# Designing a minibinder for a DUF1488 family protein

The target is a DUF1488 family protein from Pseudomonadota.

Target sequence: MCTSIVEITEAEGMAKRGDEWFPLTQAVVAYDHARHAPLGDVITLDFFNRHLDAGARAGVEITLESAKALRAALDRAIAAAEYEEAEVRGKRATPSGLRSRQDQLLDA

Starting binder: PSAAERARVARHLRLMKEYFMKAVREYEALEAAGRVGEPGVVSRDDLDWYKRMFMKLLKRWREMQ

Predicted structure:
Amino acid sequence: MCTSIVEITEAEGMAKRGDEWFPLTQAVVAYDHARHAPLGDVITLDFFNRHLDAGARAGVEITLESAKALRAALDRAIAAAEYEEAEVRGKRATPSGLRSRQDQLLDA
Amino acid sequence: PSAAERARVARHLRLMKEYFMKAVREYEALEAAGRVGEPGVVSRDDLDWYKRMFMKLLKRWREMQ
């Protein structure tokens, strides 16, 4: 039957439903019997906006294994993004922040 | 479970209860207007999903008592 496995977090961003994008406020992660996928029990991921009409919802049903793989991919993407942000800050903090590292070496 | 975790679950329960009730009102308005099934409006699947999330949180909250 229905599990009590549900996690909610704030989410700022946009999601696509059909041909339209809508802004988000929440993400919901749950474990439940699939309603659409022929997969038995699944992790569900749903995004919605508590200030919009209730039709503003985008969701997926994925296997537990896919959810584990997604978690790992998110971890890697976040790490890479944090590295990129730190590199951008470094360029802004130097007089030649707009120049490439190669250009800086050639100035010697 | 910690007091902080119980408070978090209670907040989430209130959120999902309120939004489920909103979804019901929107769906009833669509029924009255003969607009159920139009693209972009709340569907029966949406309504059932909000109900399920509310029920899951209620169960979790009860388990923490």
């Amino acid at each position: 039957m229905c599990t009590s496995i549900v996690e909610i977090t704030e989410a700022e961003g946009m999601a696509k439903r059909g041909d339209e994008w809508f802004p988000l406020t929440q993400a919901v992660v749950a474990y439940d019997h699939a309603r659409h996928a022929p997969l038995g029990d699944v992790i569900t991921l749903d995004f919605f906006n508590r200030h919009l009409d209730a039709g503003a919802r985008a969701g997926v049903e994925i296997t537990l294994e896919s959810a584990k793989a997604l978690r790992a991919a998110l971890d890697r993407a976040i790490a890479a993004a944090e590295y990129e942000e730190a590199e951008v800050r470094g360029k802004r903090a130097t007089p030649s922040g707009l120049r490439s590292r190669q250009d800086q070496l050639l100035d010697a | 479970p910690s007091a902080a975790e119980r408070a978090r679950v209670a907040r989430h329960l209130r959120l999902m209860k309120e939004y489920f009730m909103k979804a019901v009102r929107e769906y009833e308005a669509l029924e009255a207007a003969g607009r159920v099934g139009e693209p972009g409006v709340v569907s029966r699947d949406d309504l059932d999903w909000y109900k399920r999330m509310f029920m899951k949180l209620l169960k979790r909250w009860r388990e923490m008592q």

Every structure and outcome here comes from comparing computer predictions, with nothing measured experimentally.

## The first helix and the connecting loop

Q: True or false: aspartate in place of the binder's His12 makes little difference to predicted binding.

A: False; it improves, and this design becomes the reference, the best so far, on which further changes are built. Both side chains rest against target Ile8, so the contacts do not explain the gain.

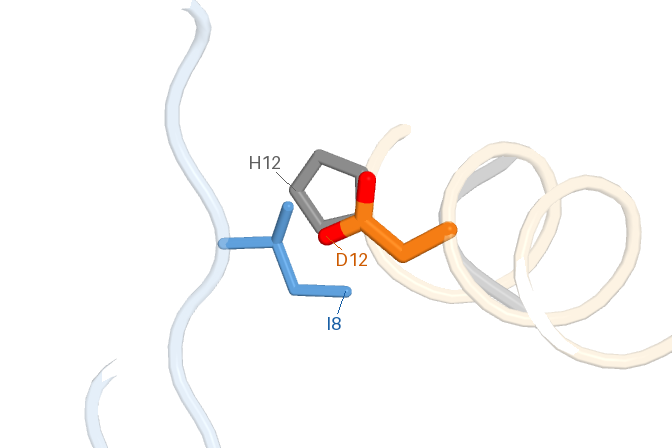
Aspartate in place of His12 beside target Ile8, with the old side chain gray, the new one orange and the target blue. In every panel, a dashed line is a polar contact in that particular model; some don't hold up in repeat predictions, and the text doesn't count them.

Q: With alanine in place of the binder's Val41, would you expect stronger or weaker binding?

A: Neither; the prediction is comparable, and valine stays. This loop residue hydrogen-bonds to target Arg17 through its backbone, which alanine can also do.

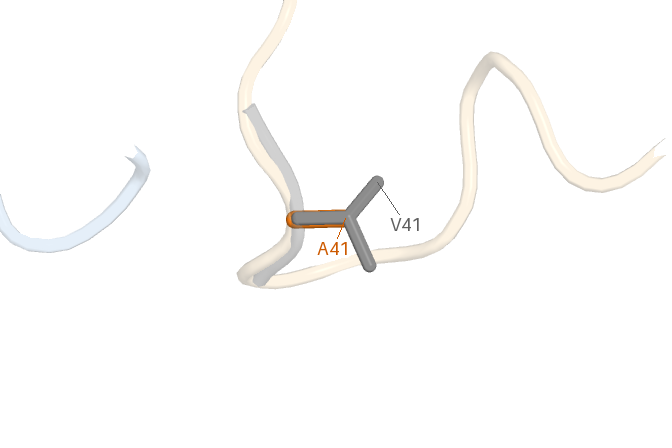
Alanine in place of Val41, with no target residue near enough to show.

## Around the target's N-terminal segment

Q: Does isoleucine in place of Lys56, on the binder's second helix, improve the fit?

A: No, predicted binding worsens. Lysine hydrogen-bonds to target Thr3 and the Tyr31 backbone and forms a salt bridge with Asp32, whereas isoleucine only lies against Ser4 and Val6. Losing those polar links probably outweighs the new salt bridges from binder Asp45 and Asp48 to target Arg35.

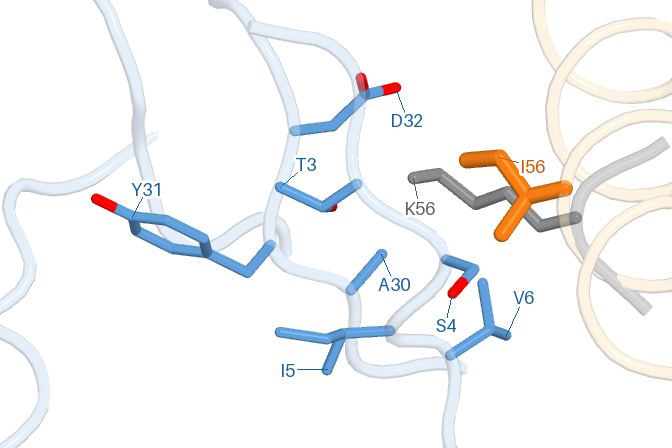
Isoleucine in place of Lys56, near target Thr3, Ser4, Val6 and Asp32.

Q: With histidine in place of the binder's Lys56, is binding tightened or loosened?

A: Seemingly neither, in the model, so lysine stays. Histidine hydrogen-bonds to the target's Thr3 backbone and to Asp32, which may make up for the missing salt bridge.

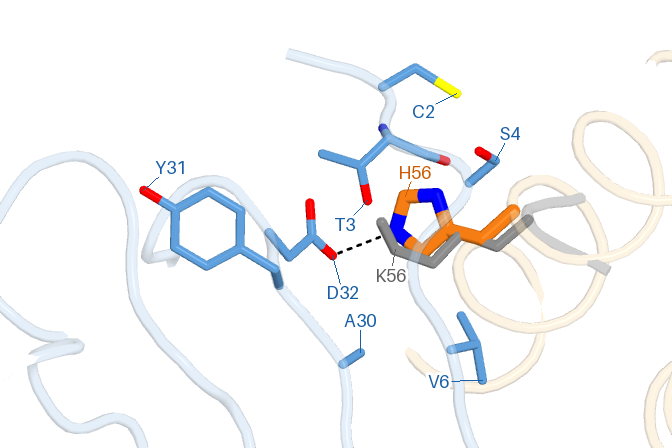
Histidine in place of Lys56, near target Cys2, Thr3, Val6 and Asp32.

Q: Is the design with glutamine in place of Glu63 a better binder than the reference?

A: No, they are predicted to be on par. This residue near the end of the binder's second helix gives up its hydrogen bond to target Ser4 and now only grazes it, suggesting that the bond contributes little.

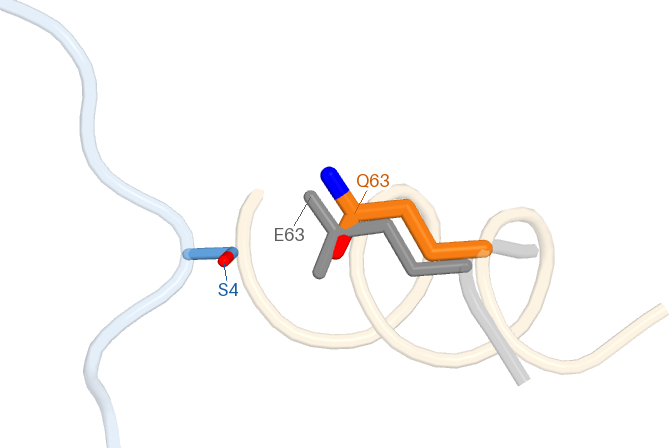
Glutamine in place of Glu63, beside target Ser4.

Q: Is methionine in place of the binder's Leu15 a gain, a loss or neutral?

A: Neutral, as computed, and leucine stays. From the first helix, both side chains touch target Gln26 and Arg50. The longer methionine also reaches Ile8, to no evident benefit.

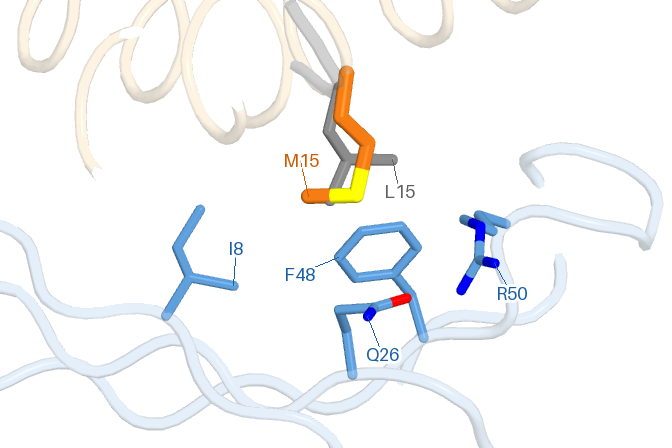
Methionine in place of Leu15, among target Ile8, Gln26, Phe48 and Arg50.

Q: True or false: glutamine in place of the binder's Lys56 leaves predicted binding much as it is.

A: True, and the reference stands. Glutamine loses the salt bridge to target Asp32 but hydrogen-bonds to Thr3 and the backbones of Ile5 and Tyr31. A positive charge thus appears dispensable here.

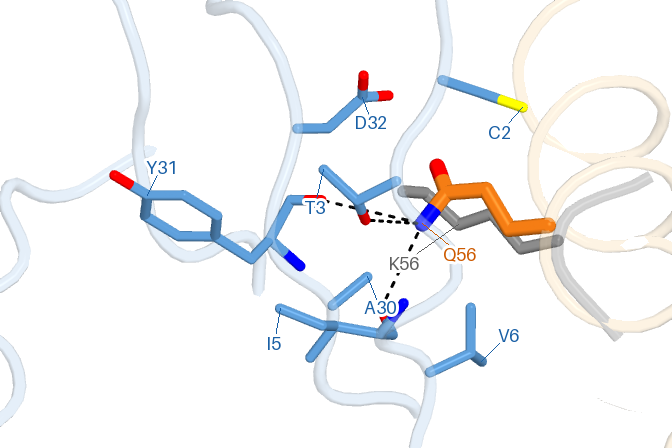
Glutamine in place of Lys56, near target Thr3, Ile5, Tyr31 and Asp32.

## Around the target's loop between Phe48 and Arg57

Q: Would leucine in place of Asp45, on the binder's second helix, make a stronger or weaker binder?

A: Weaker, by prediction. Aspartate hydrogen-bonds to target His36 and pairs with the positive charge of Arg57. Leucine can do neither and merely leans on His36, which likely explains the drop.

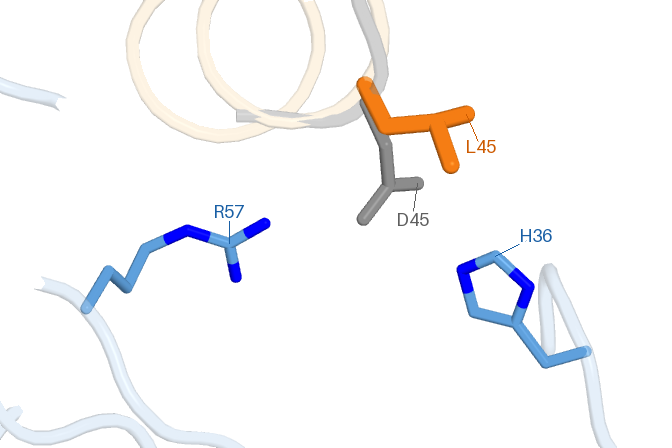
Leucine in place of Asp45, beside target His36 and Arg57.

Q: Does arginine in place of Lys22, on the binder's first helix, suit the target better?

A: No, modelled binding is about the same, so lysine stays. Lysine donates a hydrogen bond to the target's Leu52 backbone. Arginine's broader tip engages the Arg50 backbone too, without apparent reward.

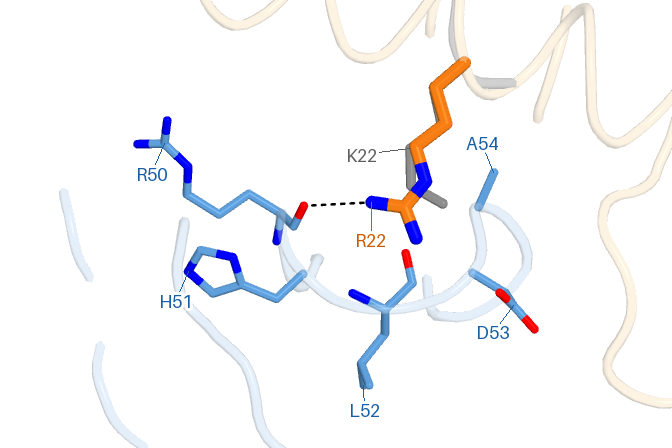
Arginine in place of Lys22, alongside target Arg50 through Ala54.

Q: Does leucine in place of the binder's Tyr19 tighten or loosen binding?

A: It is predicted to tighten it, and this design becomes the reference. Leucine keeps this first-helix position against target Phe48 and Arg50, while giving up contact with Ala54 and hydrogen bonds to the Asn49 and Leu52 backbones. Binder Glu18 gains a salt bridge to target Arg50, and binder Lys22 bonds to that arginine's backbone. Removing the bulky ring may let the helix settle better against the loop.

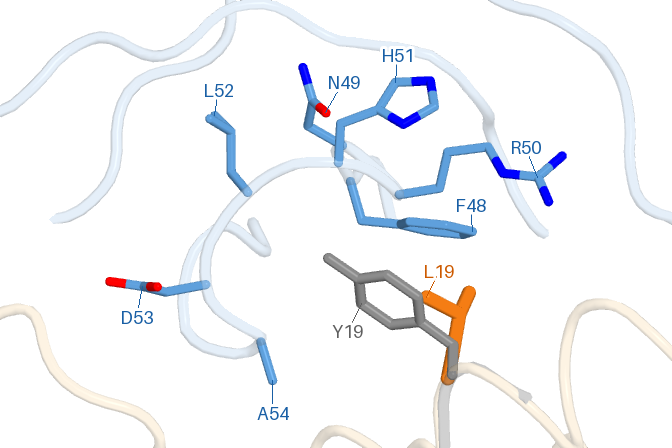
Leucine in place of Tyr19, alongside target Phe48 through Ala54.

Q: Does aspartate in place of the binder's Glu18 outdo the reference?

A: No, the predictions are level, and glutamate stays. The shorter side chain loses the salt bridge to target Arg50 and finds no lasting partner. That bridge alone is therefore unlikely to explain the benefit of Leu19.

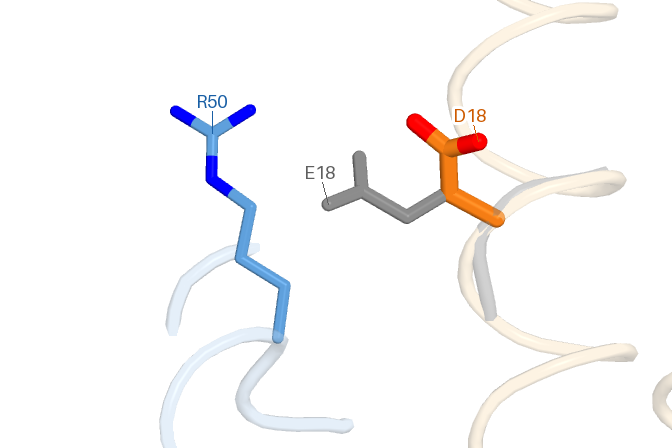
Aspartate in place of Glu18, near target Arg50.

## Both helices against the target's strands and loops

Q: How would you label asparagine in place of the binder's Lys56: gain, loss or neutral?

A: A predicted loss. Asparagine hydrogen-bonds to target Asp32 but only touches Thr3. Lysine, histidine and glutamine all hydrogen-bond to Thr3, while isoleucine and asparagine do not, so the position seems to need reach as well as polarity.

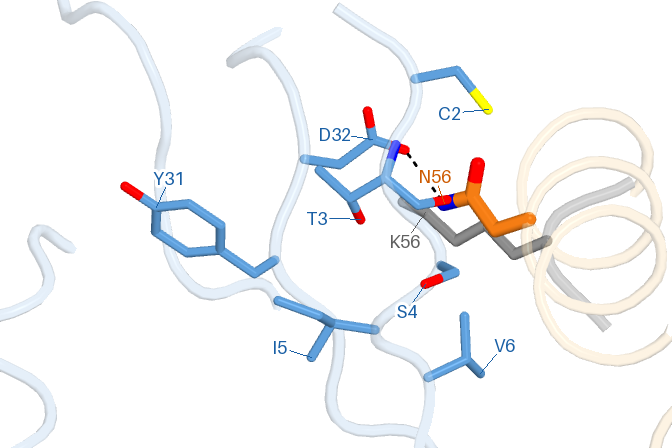
Asparagine in place of Lys56, near target Thr3, Val6 and Asp32.

Q: True or false: arginine in place of Ala23, on the binder's first helix, hardly affects binding.

A: False; predicted binding deteriorates sharply. Alanine just brushes target Ala54, whereas arginine presses on Asp53 and Ala54 and bonds to the Asn49 and Leu52 backbones. Meanwhile, binder Leu15 and Glu18 lose their hold on target Arg50, and binder Lys22 its bond to Leu52. The large side chain probably crowds the loop at its neighbours' expense.

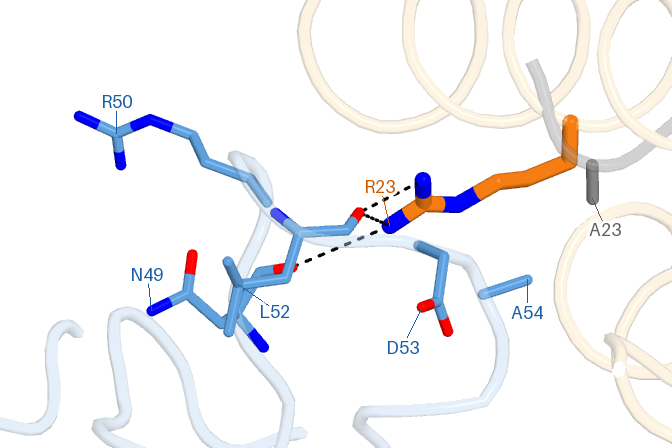
Arginine in place of Ala23, near target Asn49, Leu52, Asp53 and Ala54.

Q: With glutamine in place of the binder's Leu19, would you call the result stronger or weaker?

A: Stronger, as modelled, and this becomes the reference. Glutamine preserves the packing against target Phe48 and Arg50 and adds a hydrogen bond to the Arg50 backbone. It plausibly offers the loop a polar partner without tyrosine's bulk.

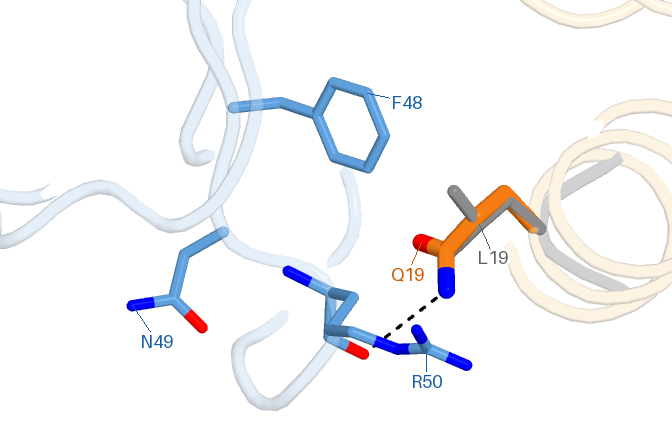
Glutamine in place of Leu19, beside target Phe48, Asn49 and Arg50.

Q: Does aspartate in place of the binder's Glu63 improve complementarity?

A: No, computed binding is essentially unchanged, and glutamate stays. Aspartate drops the hydrogen bond to target Ser4 and makes no persistent contact. As with glutamine here, that bond looks expendable.

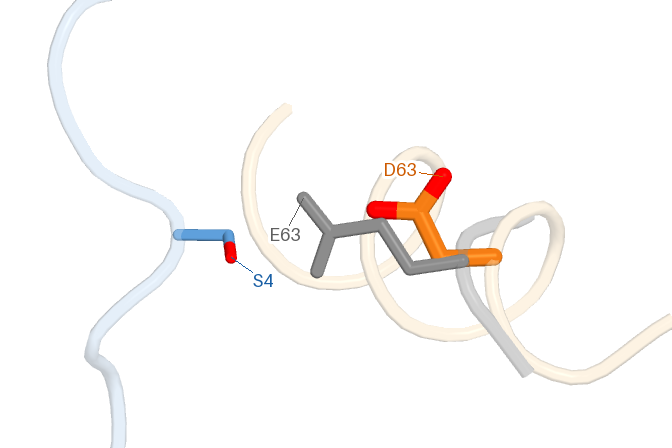
Aspartate in place of Glu63, near target Ser4.

Q: With tyrosine in place of Met16, on the binder's first helix, is binding tighter or looser?

A: Much looser, by prediction. Methionine nestles against target Ile8 and Phe48. Tyrosine touches both and adds Val28, but binder Leu15 parts from target Gln26, and binder Glu18 from Arg50. The rigid, hydroxyl-tipped ring may fit this nonpolar patch less well than flexible methionine.

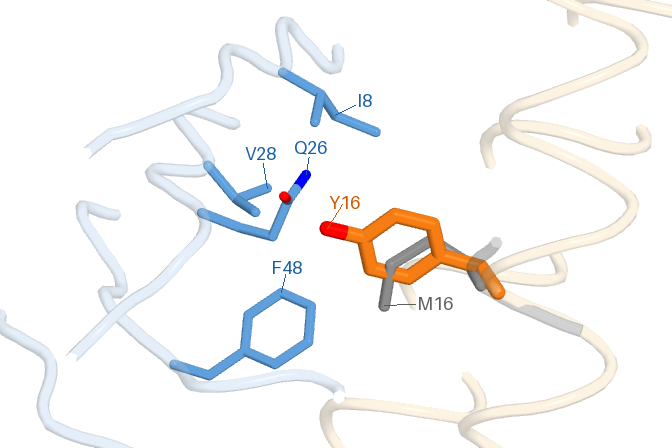
Tyrosine in place of Met16, among target Ile8, Gln26, Val28 and Phe48.

Q: Is the binder with methionine in place of its Tyr50 better than the reference?

A: No, it is predicted to be far poorer. From the second helix, tyrosine lies against target Ala54 and Arg57 and hydrogen-bonds to the Ala54 backbone. Methionine retains only the packing on Ala54, and binder Glu26 also loses its packing there. The ring and hydroxyl probably help seat this loop, though the change does not separate their roles.

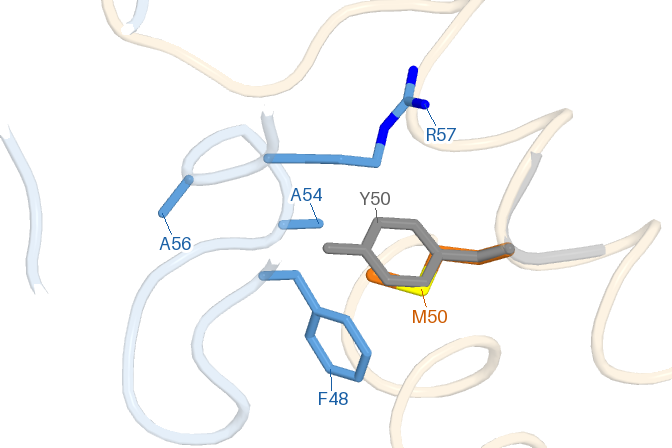
Methionine in place of Tyr50, near target Phe48, Ala54, Ala56 and Arg57.

Q: Gain, loss or neutral: asparagine in place of the binder's Asp45?

A: A loss, in the model. Asparagine is similar in shape and hydrogen-bonds to target His36 and Arg57, but cannot form aspartate's salt bridge with Arg57. Together with the leucine result, this suggests that the negative charge itself matters.

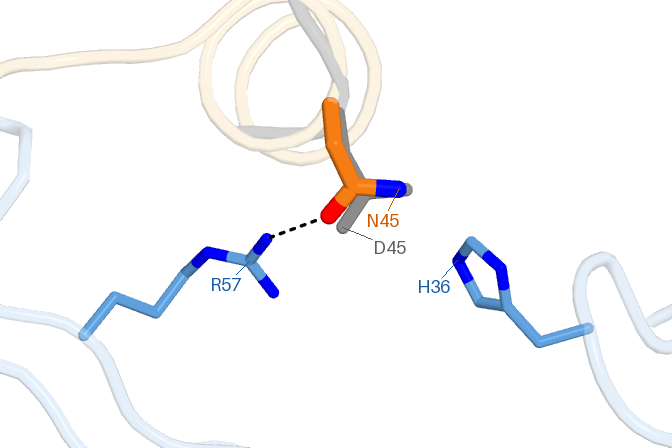
Asparagine in place of Asp45, beside target His36 and Arg57.

## The whole interface

The best design carries aspartate in place of His12 and glutamine in place of Tyr19. It is predicted to bind far better than the starting binder, with a confidently modelled interface.

Final binder: PSAAERARVARDLRLMKEQFMKAVREYEALEAAGRVGEPGVVSRDDLDWYKRMFMKLLKRWREMQ

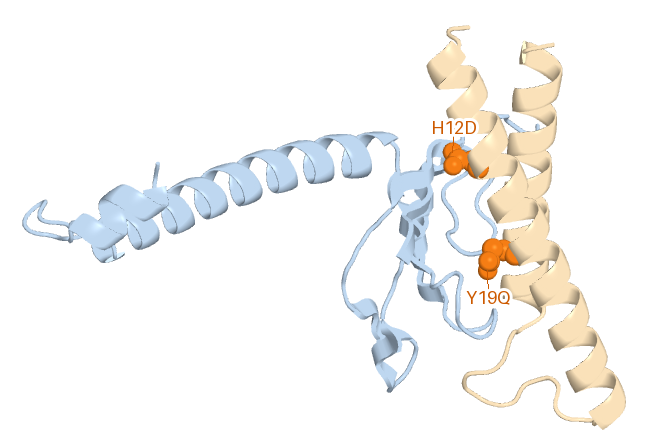
The final complex, with the target pale blue, the binder pale orange and the changed side chains, Asp12 and Gln19, as orange spheres.

On the binder's first helix, the predictions favor aspartate at 12, flexible methionine at 16 against target Ile8 and Phe48, a slender polar side chain at 19 for the Arg50 backbone, and a small residue at 23. On the second, they favor a negative charge at 45 for target Arg57, tyrosine at 50 against Ala54 and Arg57, and a polar side chain at 56 long enough to bond with Thr3. Binder Asp46 forms salt bridges with target arginines, and binder Trp49 and Met53 cover the strands around target Val28, though none of these three is varied.

Binder positions 15, 18, 22, 41 and 63 tolerate the conservative changes tried. The predictions argue against removing the charge at 45 or placing a short or nonpolar side chain at 56, and most strongly against a bulky ring at 16, a large residue at 23 or giving up tyrosine at 50.